The target was a cell division inhibitor from Thalassotalea.

Target sequence: MNNLTTVSTTAKRPIHWLNVKSIQEVSQASLQYVDICKRHALDKKWVLLVNPEGEAIAALNDLPHLDKSKILKVNTTKTPVSFDNIKSALCKGNCSAVVLCNPCLKQQEIAELQKYARLGKTECVVLTNNKTIH

Starting nanobody binder, numbered sequentially along the chain: QVQLVESGGGLVQAGGSLRLSCTASGRGPGTYDMAWFRQAPGKEREFLATVSKDGSIIYYMDSVKGRFTISRDKGKNTVYLQMDSLKPEDTAVYYCTAGQLISMDFPYWGQGTQVTVSS

Here is the predicted structure of the unmutated complex.
Amino acid sequence: MNNLTTVSTTAKRPIHWLNVKSIQEVSQASLQYVDICKRHALDKKWVLLVNPEGEAIAALNDLPHLDKSKILKVNTTKTPVSFDNIKSALCKGNCSAVVLCNPCLKQQEIAELQKYARLGKTECVVLTNNKTIH
Amino acid sequence: QVQLVESGGGLVQAGGSLRLSCTASGRGPGTYDMAWFRQAPGKEREFLATVSKDGSIIYYMDSVKGRFTISRDKGKNTVYLQMDSLKPEDTAVYYCTAGQLISMDFPYWGQGTQVTVSS
């Protein structure tokens, strides 16, 4: 692991393909959705949101200048998203970002997502309301 | 492997309607998400609409939203594209596809059906 953790002008961290964030409030989740969608707004690829909370994702509707034509919101409450499904979403190259909301994944599976995100050049963000991922 | 057959294309006047059908057969057609693409001459293929295998997720591109409706029958092996308020720019070969929505990966394609909208 290269030590690029300082915020000095002499060293930079590698691009983080995986970000895991603990979200306690709806407003924090809303800010994440807005930030991610804005960061990828100029990409021709999809932004995939898996099981976003309805109240939190509604914040995107309050942004009239955000192009939502490449934002795909998928609710899979009947069938949980498997690790293999997420791996495919990250490594196939069709998405520029994938946001996972409270995914039903083991800790070791979450840790491995960075490899697949890097391979597909797809930013992966995991939003969870606790430190334990089921 | 799943096999996909489209039907219902043809010639229609601007402002008219057509209904495309796609029947999936072979191995496990109900296990796939389904989508419609189109390709006009000299242009790249364009994603239009998709419906998940359980029907719970439906998505439309802005260019067709409000004019096109995707649906899937109870057996889940037939998918329809109802096309209303057709415009000359909708002229294209329309393809039914099957795959996985969550990865936006649709590797199975039908032969295509021609839709021509005259002014």
């Amino acid at each position: 692991m290269n030590n690029l953790t300082t915020v000095s002008t002499t060293a930079k961290r590698p691009i983080h393909w995986l970000n895991v964030k603990s979200i306690q409030e709806v407003s924090q989740a809303s800010l994440q959705y807005v930030d991610i969608c804005k960061r990828h707004a100029l990409d021709k690829k999809w932004v995939l949101l898996v099981n976003p909370e309805g109240e939190a994702i509604a914040a995107l509707n309050d942004l009239p200048h955000l192009d939502k034509s490449k934002i795909l919101k998928v609710n899979t409450t009947k069938t949980p998203v498997s690790f293999d499904n997420i791996k495919s979403a990250l490594c196939k190259g069709n998405c520029s970002a994938v946001v996972l909301c409270n995914p039903c994944l083991k800790q070791q599976e979450i840790a491995e997502l960075q490899k697949y995100a890097r391979l597909g050049k797809t930013e992966c963000v995991v939003l969870t309301n606790n430190k334990t991922i089921h | 492997q799943v096999q996909l057959v489209e039907s219902g294309g043809g010639l229609v006047q601007a402002g008219g309607s057509l209904r495309l059908s796609c029947t999936a057969s072979g191995r496990g057609p109900g296990t796939y998400d389904m989508a419609w693409f189109r390709q006009a001459p000299g242009k790249e293929r364009e994603f239009l609409a998709t419906v998940s295998k359980d029907g719970s997720i439906i998505y439309y591109m802005d260019s067709v939203k409000g004019r096109f409706t995707i649906s899937r029958d109870k057996g889940k092996n037939t998918v329809y594209l109802q096309m209303d308020s057709l415009k000359p720019e909708d002229t294209a070969v329309y393809y039914c596809t099957a795959g996985q929505l969550i990865s936006m990966d649709f590797p199975y394609w039908g032969q295509g059906t021609q839709v021509t909208v005259s002014s």

All structures and binding effects described here were computed, and however reasonable they look, none was measured.

The I102A mutant was far inferior by the score to the starting design, the initial reference. In the binder's CDR3, Ile102 had rested against target Leu48, Val50, Val81 and Asn85. Alanine gave no reliable pose, probably because a methyl group could not cover this largely hydrophobic patch.

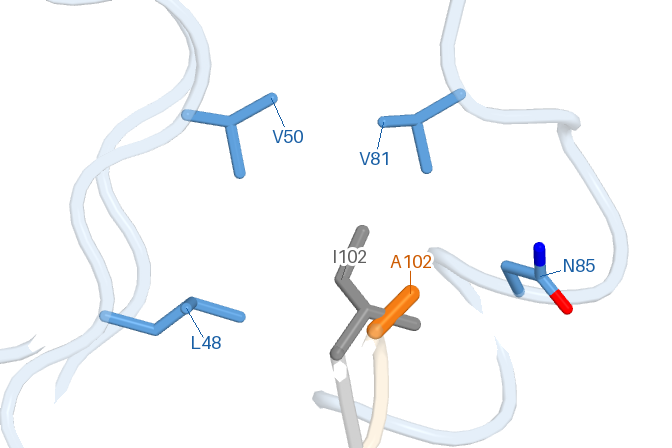
I102A near target Leu48, Val50, Val81 and Asn85, with the old side chain gray, the new one orange and target residues blue. Throughout, dashed lines are the polar contacts of just the one model drawn; a bond that most other predictions lack is treated as absent in the text.

S103N also scored far below the reference. Ser103 in CDR3 had contacted the target's helical Ser88 and Ala89, while its backbone hydrogen-bonded to target Asn94. The mutant could not be placed with confidence, suggesting little room for a larger side chain beside the helix.

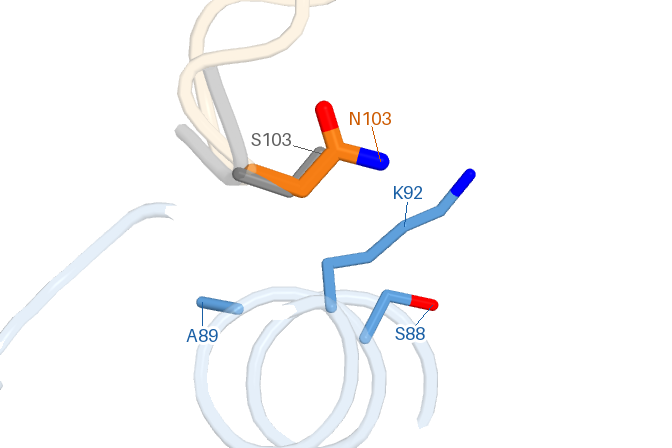
S103N with target Ser88, Ala89 and Lys92.

The double mutant Y59D/L101M was greatly inferior. Tyr59 in CDR2 had lain against target Leu72 and hydrogen-bonded to the backbone of target Lys68 and Ile71, whereas Leu101 in CDR3 only grazed Leu72. No dependable pose emerged. Replacing an aromatic ring with a short, charged group may have been costly, but the two mutations were not separated.

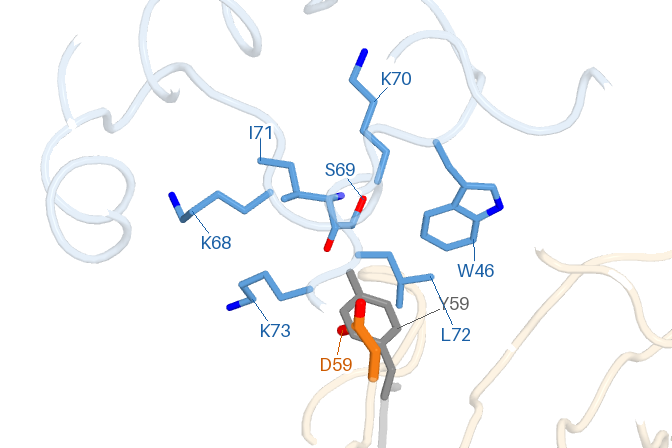
Y59D with target Lys68, Ile71, Leu72 and neighboring residues.

For D105H, the score was again much inferior. Asp105 in CDR3 had formed a salt bridge with target Lys92. Histidine lacks the negative charge for that pairing, which may have contributed to the absence of a credible pose.

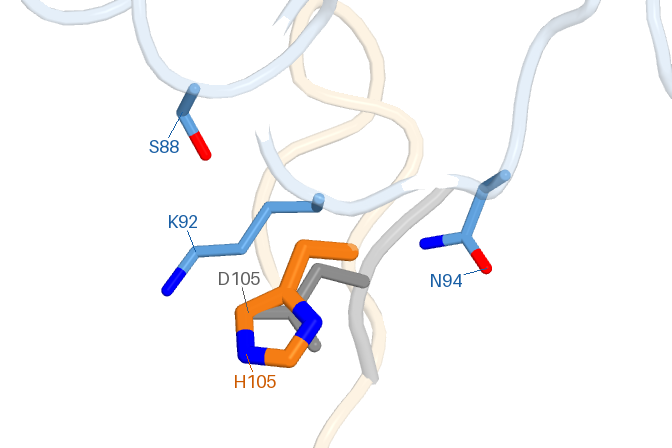
D105H with target Ser88, Lys92 and Asn94.

Y59H was superior by the score and became the reference. His59 retained the contact with target Leu72, added one with Lys73, and hydrogen-bonded to the backbone of Lys73 instead of Lys68 and Ile71. Binder Ser103 lost its contact with target Ala89. The smaller ring may have fitted this target strand more comfortably.

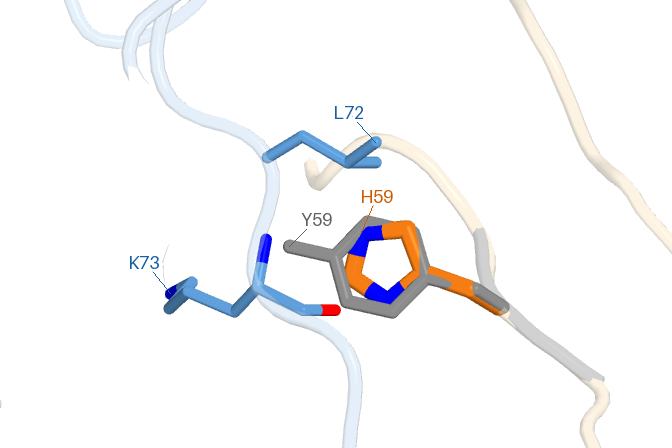
Y59H with target Leu72 and Lys73, the old binder overlaid on the new pose.

D105L proved far inferior to this new reference. Leucine could not reproduce the salt bridge from Asp105 to target Lys92, and the binding mode became uncertain. A nonpolar group was presumably a poor partner for the lysine's charge.

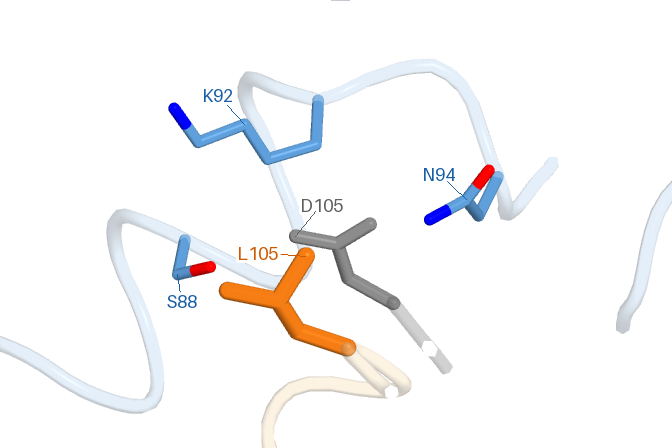
D105L with target Ser88, Lys92 and Asn94.

A large drop in score also followed D105E. Glutamate preserved the charge that had paired with target Lys92, yet yielded no reliable pose. Charge alone was therefore insufficient, and the shorter reach or backbone preferences of aspartate may have mattered.

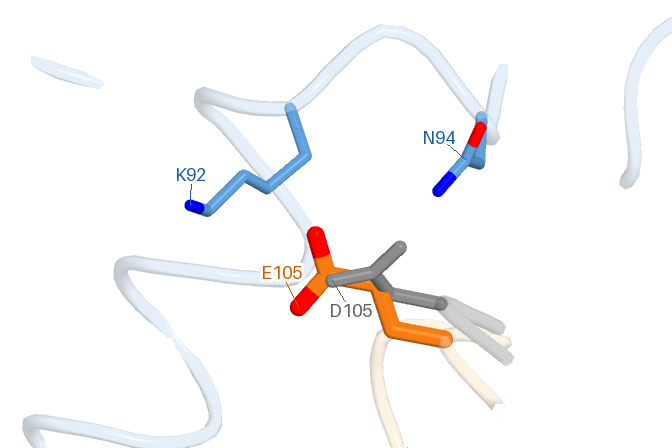
D105E with target Lys92 and Asn94.

The Q100N mutant was inferior by the score. Both glutamine and the shorter asparagine at this CDR3 position hydrogen-bonded to target Asn85, so the contacts did not explain the difference.

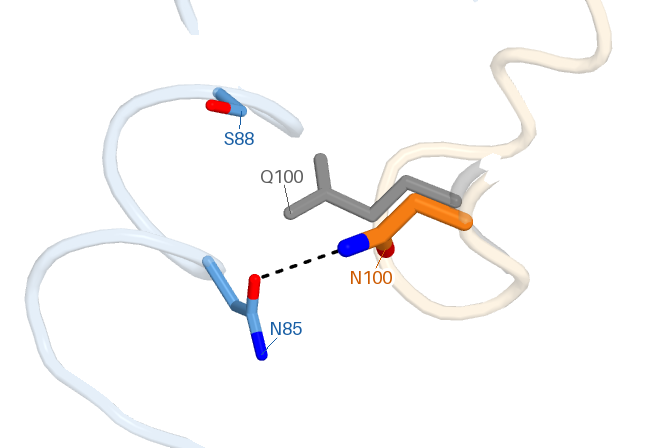
Q100N with target Asn85 and Ser88.

D105Q ranked far below the reference. The neutral amide removed the salt bridge to target Lys92, and no trustworthy pose was obtained. Together with histidine, leucine and glutamate, this suggested that the loop needed aspartate's particular combination of size and charge in this setting.

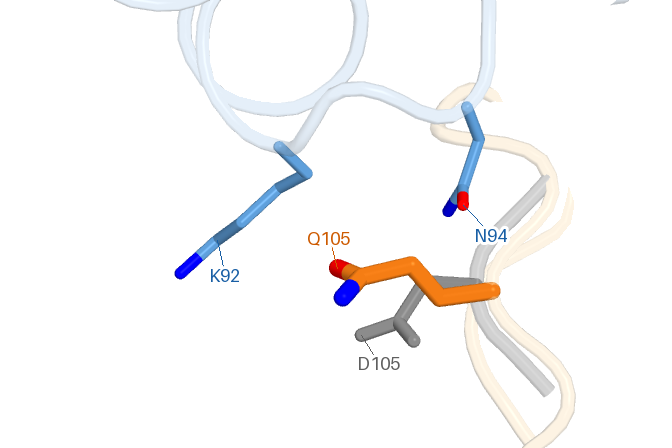
D105Q with target Lys92 and Asn94.

Combining L101F/S103R gave a greatly inferior score. In the reference, Leu101 touched target Val74, and Ser103 lay against target Ser88 and Lys92 with its backbone bonded to Asn94. The mutant had no convincing pose. Arginine may have crowded the helix or repelled Lys92, although the phenylalanine could also have been responsible.

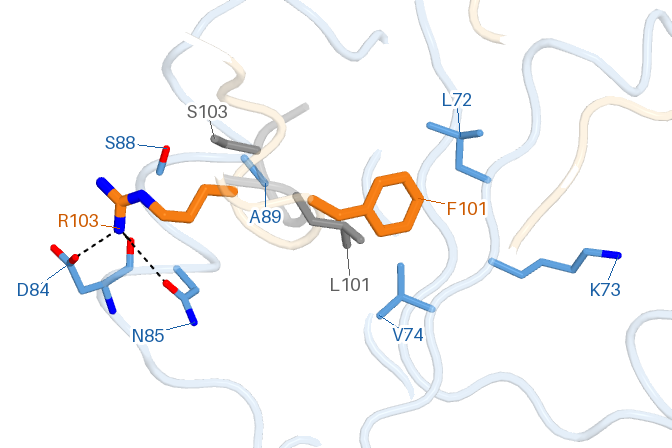
L101F/S103R with target Leu72, Val74, Asn85, Ser88 and neighboring residues.

I102H was far inferior by the score. Ile102 had been in contact with target Leu48, Val81 and Asn85, and histidine left the complex without a well-defined pose. Its polar ring was probably ill suited to burial among aliphatic side chains.

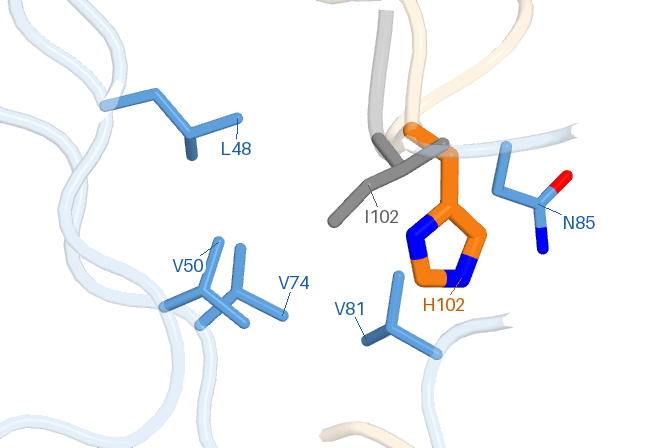
I102H with target Leu48, Val50, Val74, Val81 and Asn85.

I102W was superior and was carried forward alongside Y59H. Trp102 kept the contacts with target Val81 and Asn85, gave up Leu48, and reached Val50, Val74 and Thr76. Given the results for alanine and histidine, the patch appeared to favor a large, mostly nonpolar side chain.

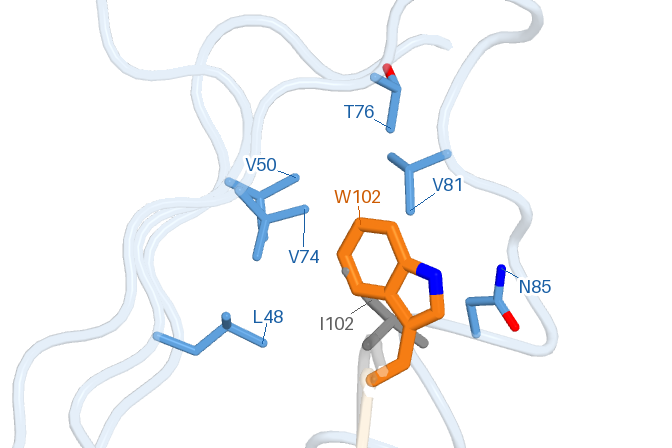
I102W with target Leu48, Val50, Val74, Thr76, Val81 and Asn85.

With I57F/D105G, the score was much inferior to that of the updated reference. In CDR2, Phe57 kept the isoleucine's contact with target Val74 and added Asn75. Gly105, however, lost the salt bridge to target Lys92 and only brushed Asn94, and the backbone hydrogen bond from binder Met104 to Asn94 disappeared. A loosened CDR3 would fit the other results at position 105, but neither mutation was tested alone.

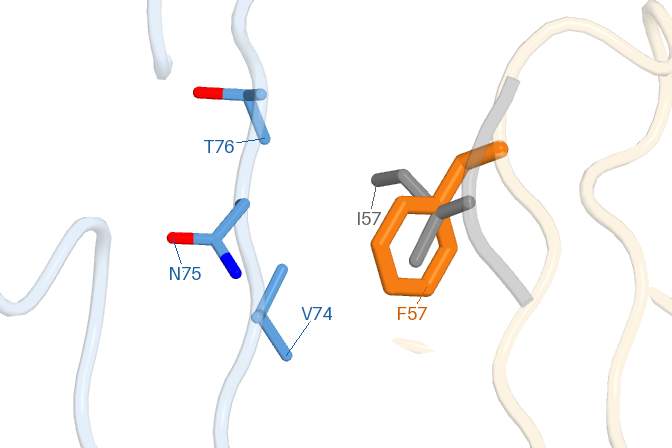
I57F with target Val74, Asn75 and Thr76.

The P29A/H59I mutant scored as superior and replaced the reference. Position 29 in CDR1 made no persistent target contact as either residue. Ile59 rested on target Val74, whereas His59 had by then been touching only Leu72, and binder Trp102 gained a contact with target Leu48. Closer hydrophobic packing was a plausible cause, though the gain could not be assigned to either mutation.

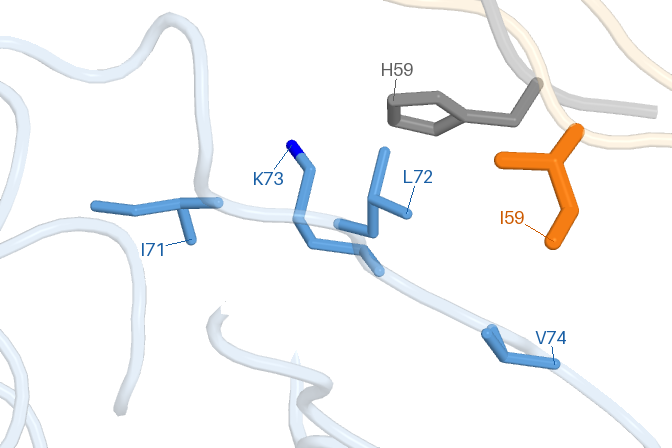
H59I with target Ile71, Leu72, Lys73 and Val74.

I59L/W102D was far inferior by the score. The binder adopted a different pose, with Leu59 against target Thr76 and Thr79 instead of Val74. Trp102 had covered target Leu48, Val50, Val74, Thr76, Val81 and Asn85, whereas Asp102 made only a backbone hydrogen bond to Asn85. A carboxylate on this hydrophobic patch was the likelier problem, but an effect of Leu59 could not be excluded.

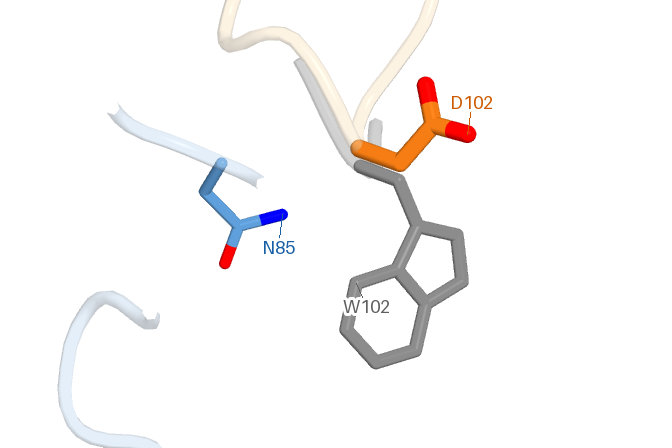
W102D with target Asn85, the old binder overlaid on the new pose.

G99Y was superior to the reference and was retained. Neither glycine nor tyrosine at this CDR3 position contacted the target consistently, but other contacts shifted. Binder Phe37 gained target Trp46, binder Met104 gained target Leu48, and Trp102 lost Leu48 while forming a main-chain hydrogen bond with the backbone of target Ala89. Asp105 lost its contact and salt bridge with target Lys92, showing that a favorable prediction did not require that bridge. The tyrosine may have acted indirectly by reshaping or stiffening the loop.

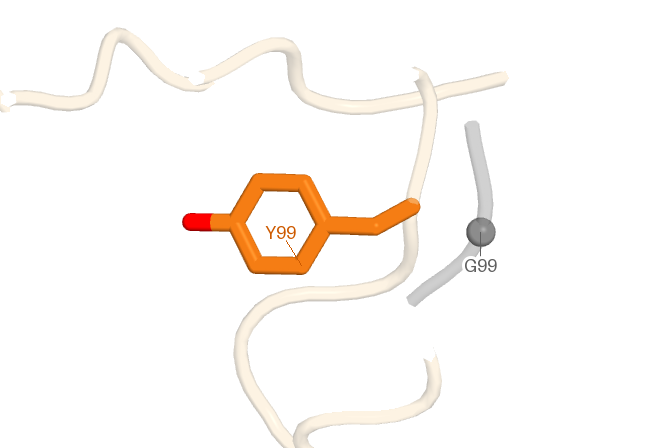
G99Y, with no target residue near enough to be drawn.

This mutant was the best design overall. It carried P29A/Y59I/G99Y/I102W, was far superior by the score to the starting design, and had a confidently predicted interface.

Final sequence: QVQLVESGGGLVQAGGSLRLSCTASGRGAGTYDMAWFRQAPGKEREFLATVSKDGSIIIYMDSVKGRFTISRDKGKNTVYLQMDSLKPEDTAVYYCTAYQLWSMDFPYWGQGTQVTVSS

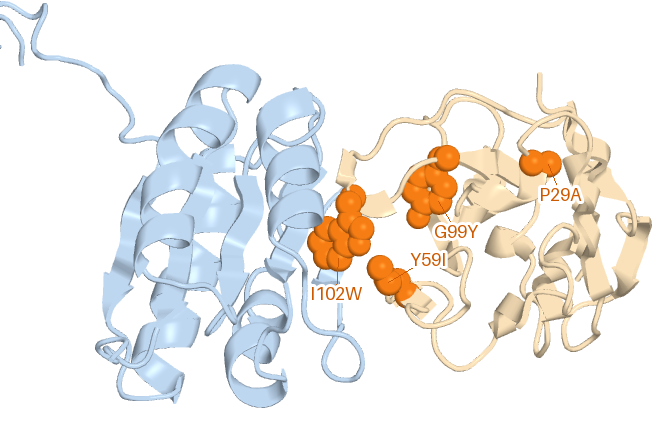
The final complex, with the target pale blue, the binder pale orange and side chains that differ from the start as orange spheres.

The predictions favored a binder that covered the target's hydrophobic strands with CDR3, CDR2 and framework residues together. Position 102 called for a large, mostly nonpolar side chain, best supplied by tryptophan over target Val50, Val74, Thr76, Val81 and Asn85. Binder Met104 lay against target Trp46, Leu48, Leu72 and Cys95, and both it and the small Ser103 made backbone hydrogen bonds to target Asn94. Isoleucines at binder positions 57 and 59 covered target Val74. Binder Phe37, Phe47 and Phe106 gathered around target Trp46, Met61 met target Ser69 and Leu72, and Asp62 paired with target Lys68 and Lys73, although none of these binder residues, nor Met104, was varied.

The predictions also favored tyrosine over glycine at binder position 99, glutamine over asparagine at 100, and aspartate at 105, where every replacement was tested before G99Y removed the salt bridge. They argued against small or polar residues at 102 and enlargement of Ser103 and, less certainly because only double mutants were examined, against aspartate at 59 or 102.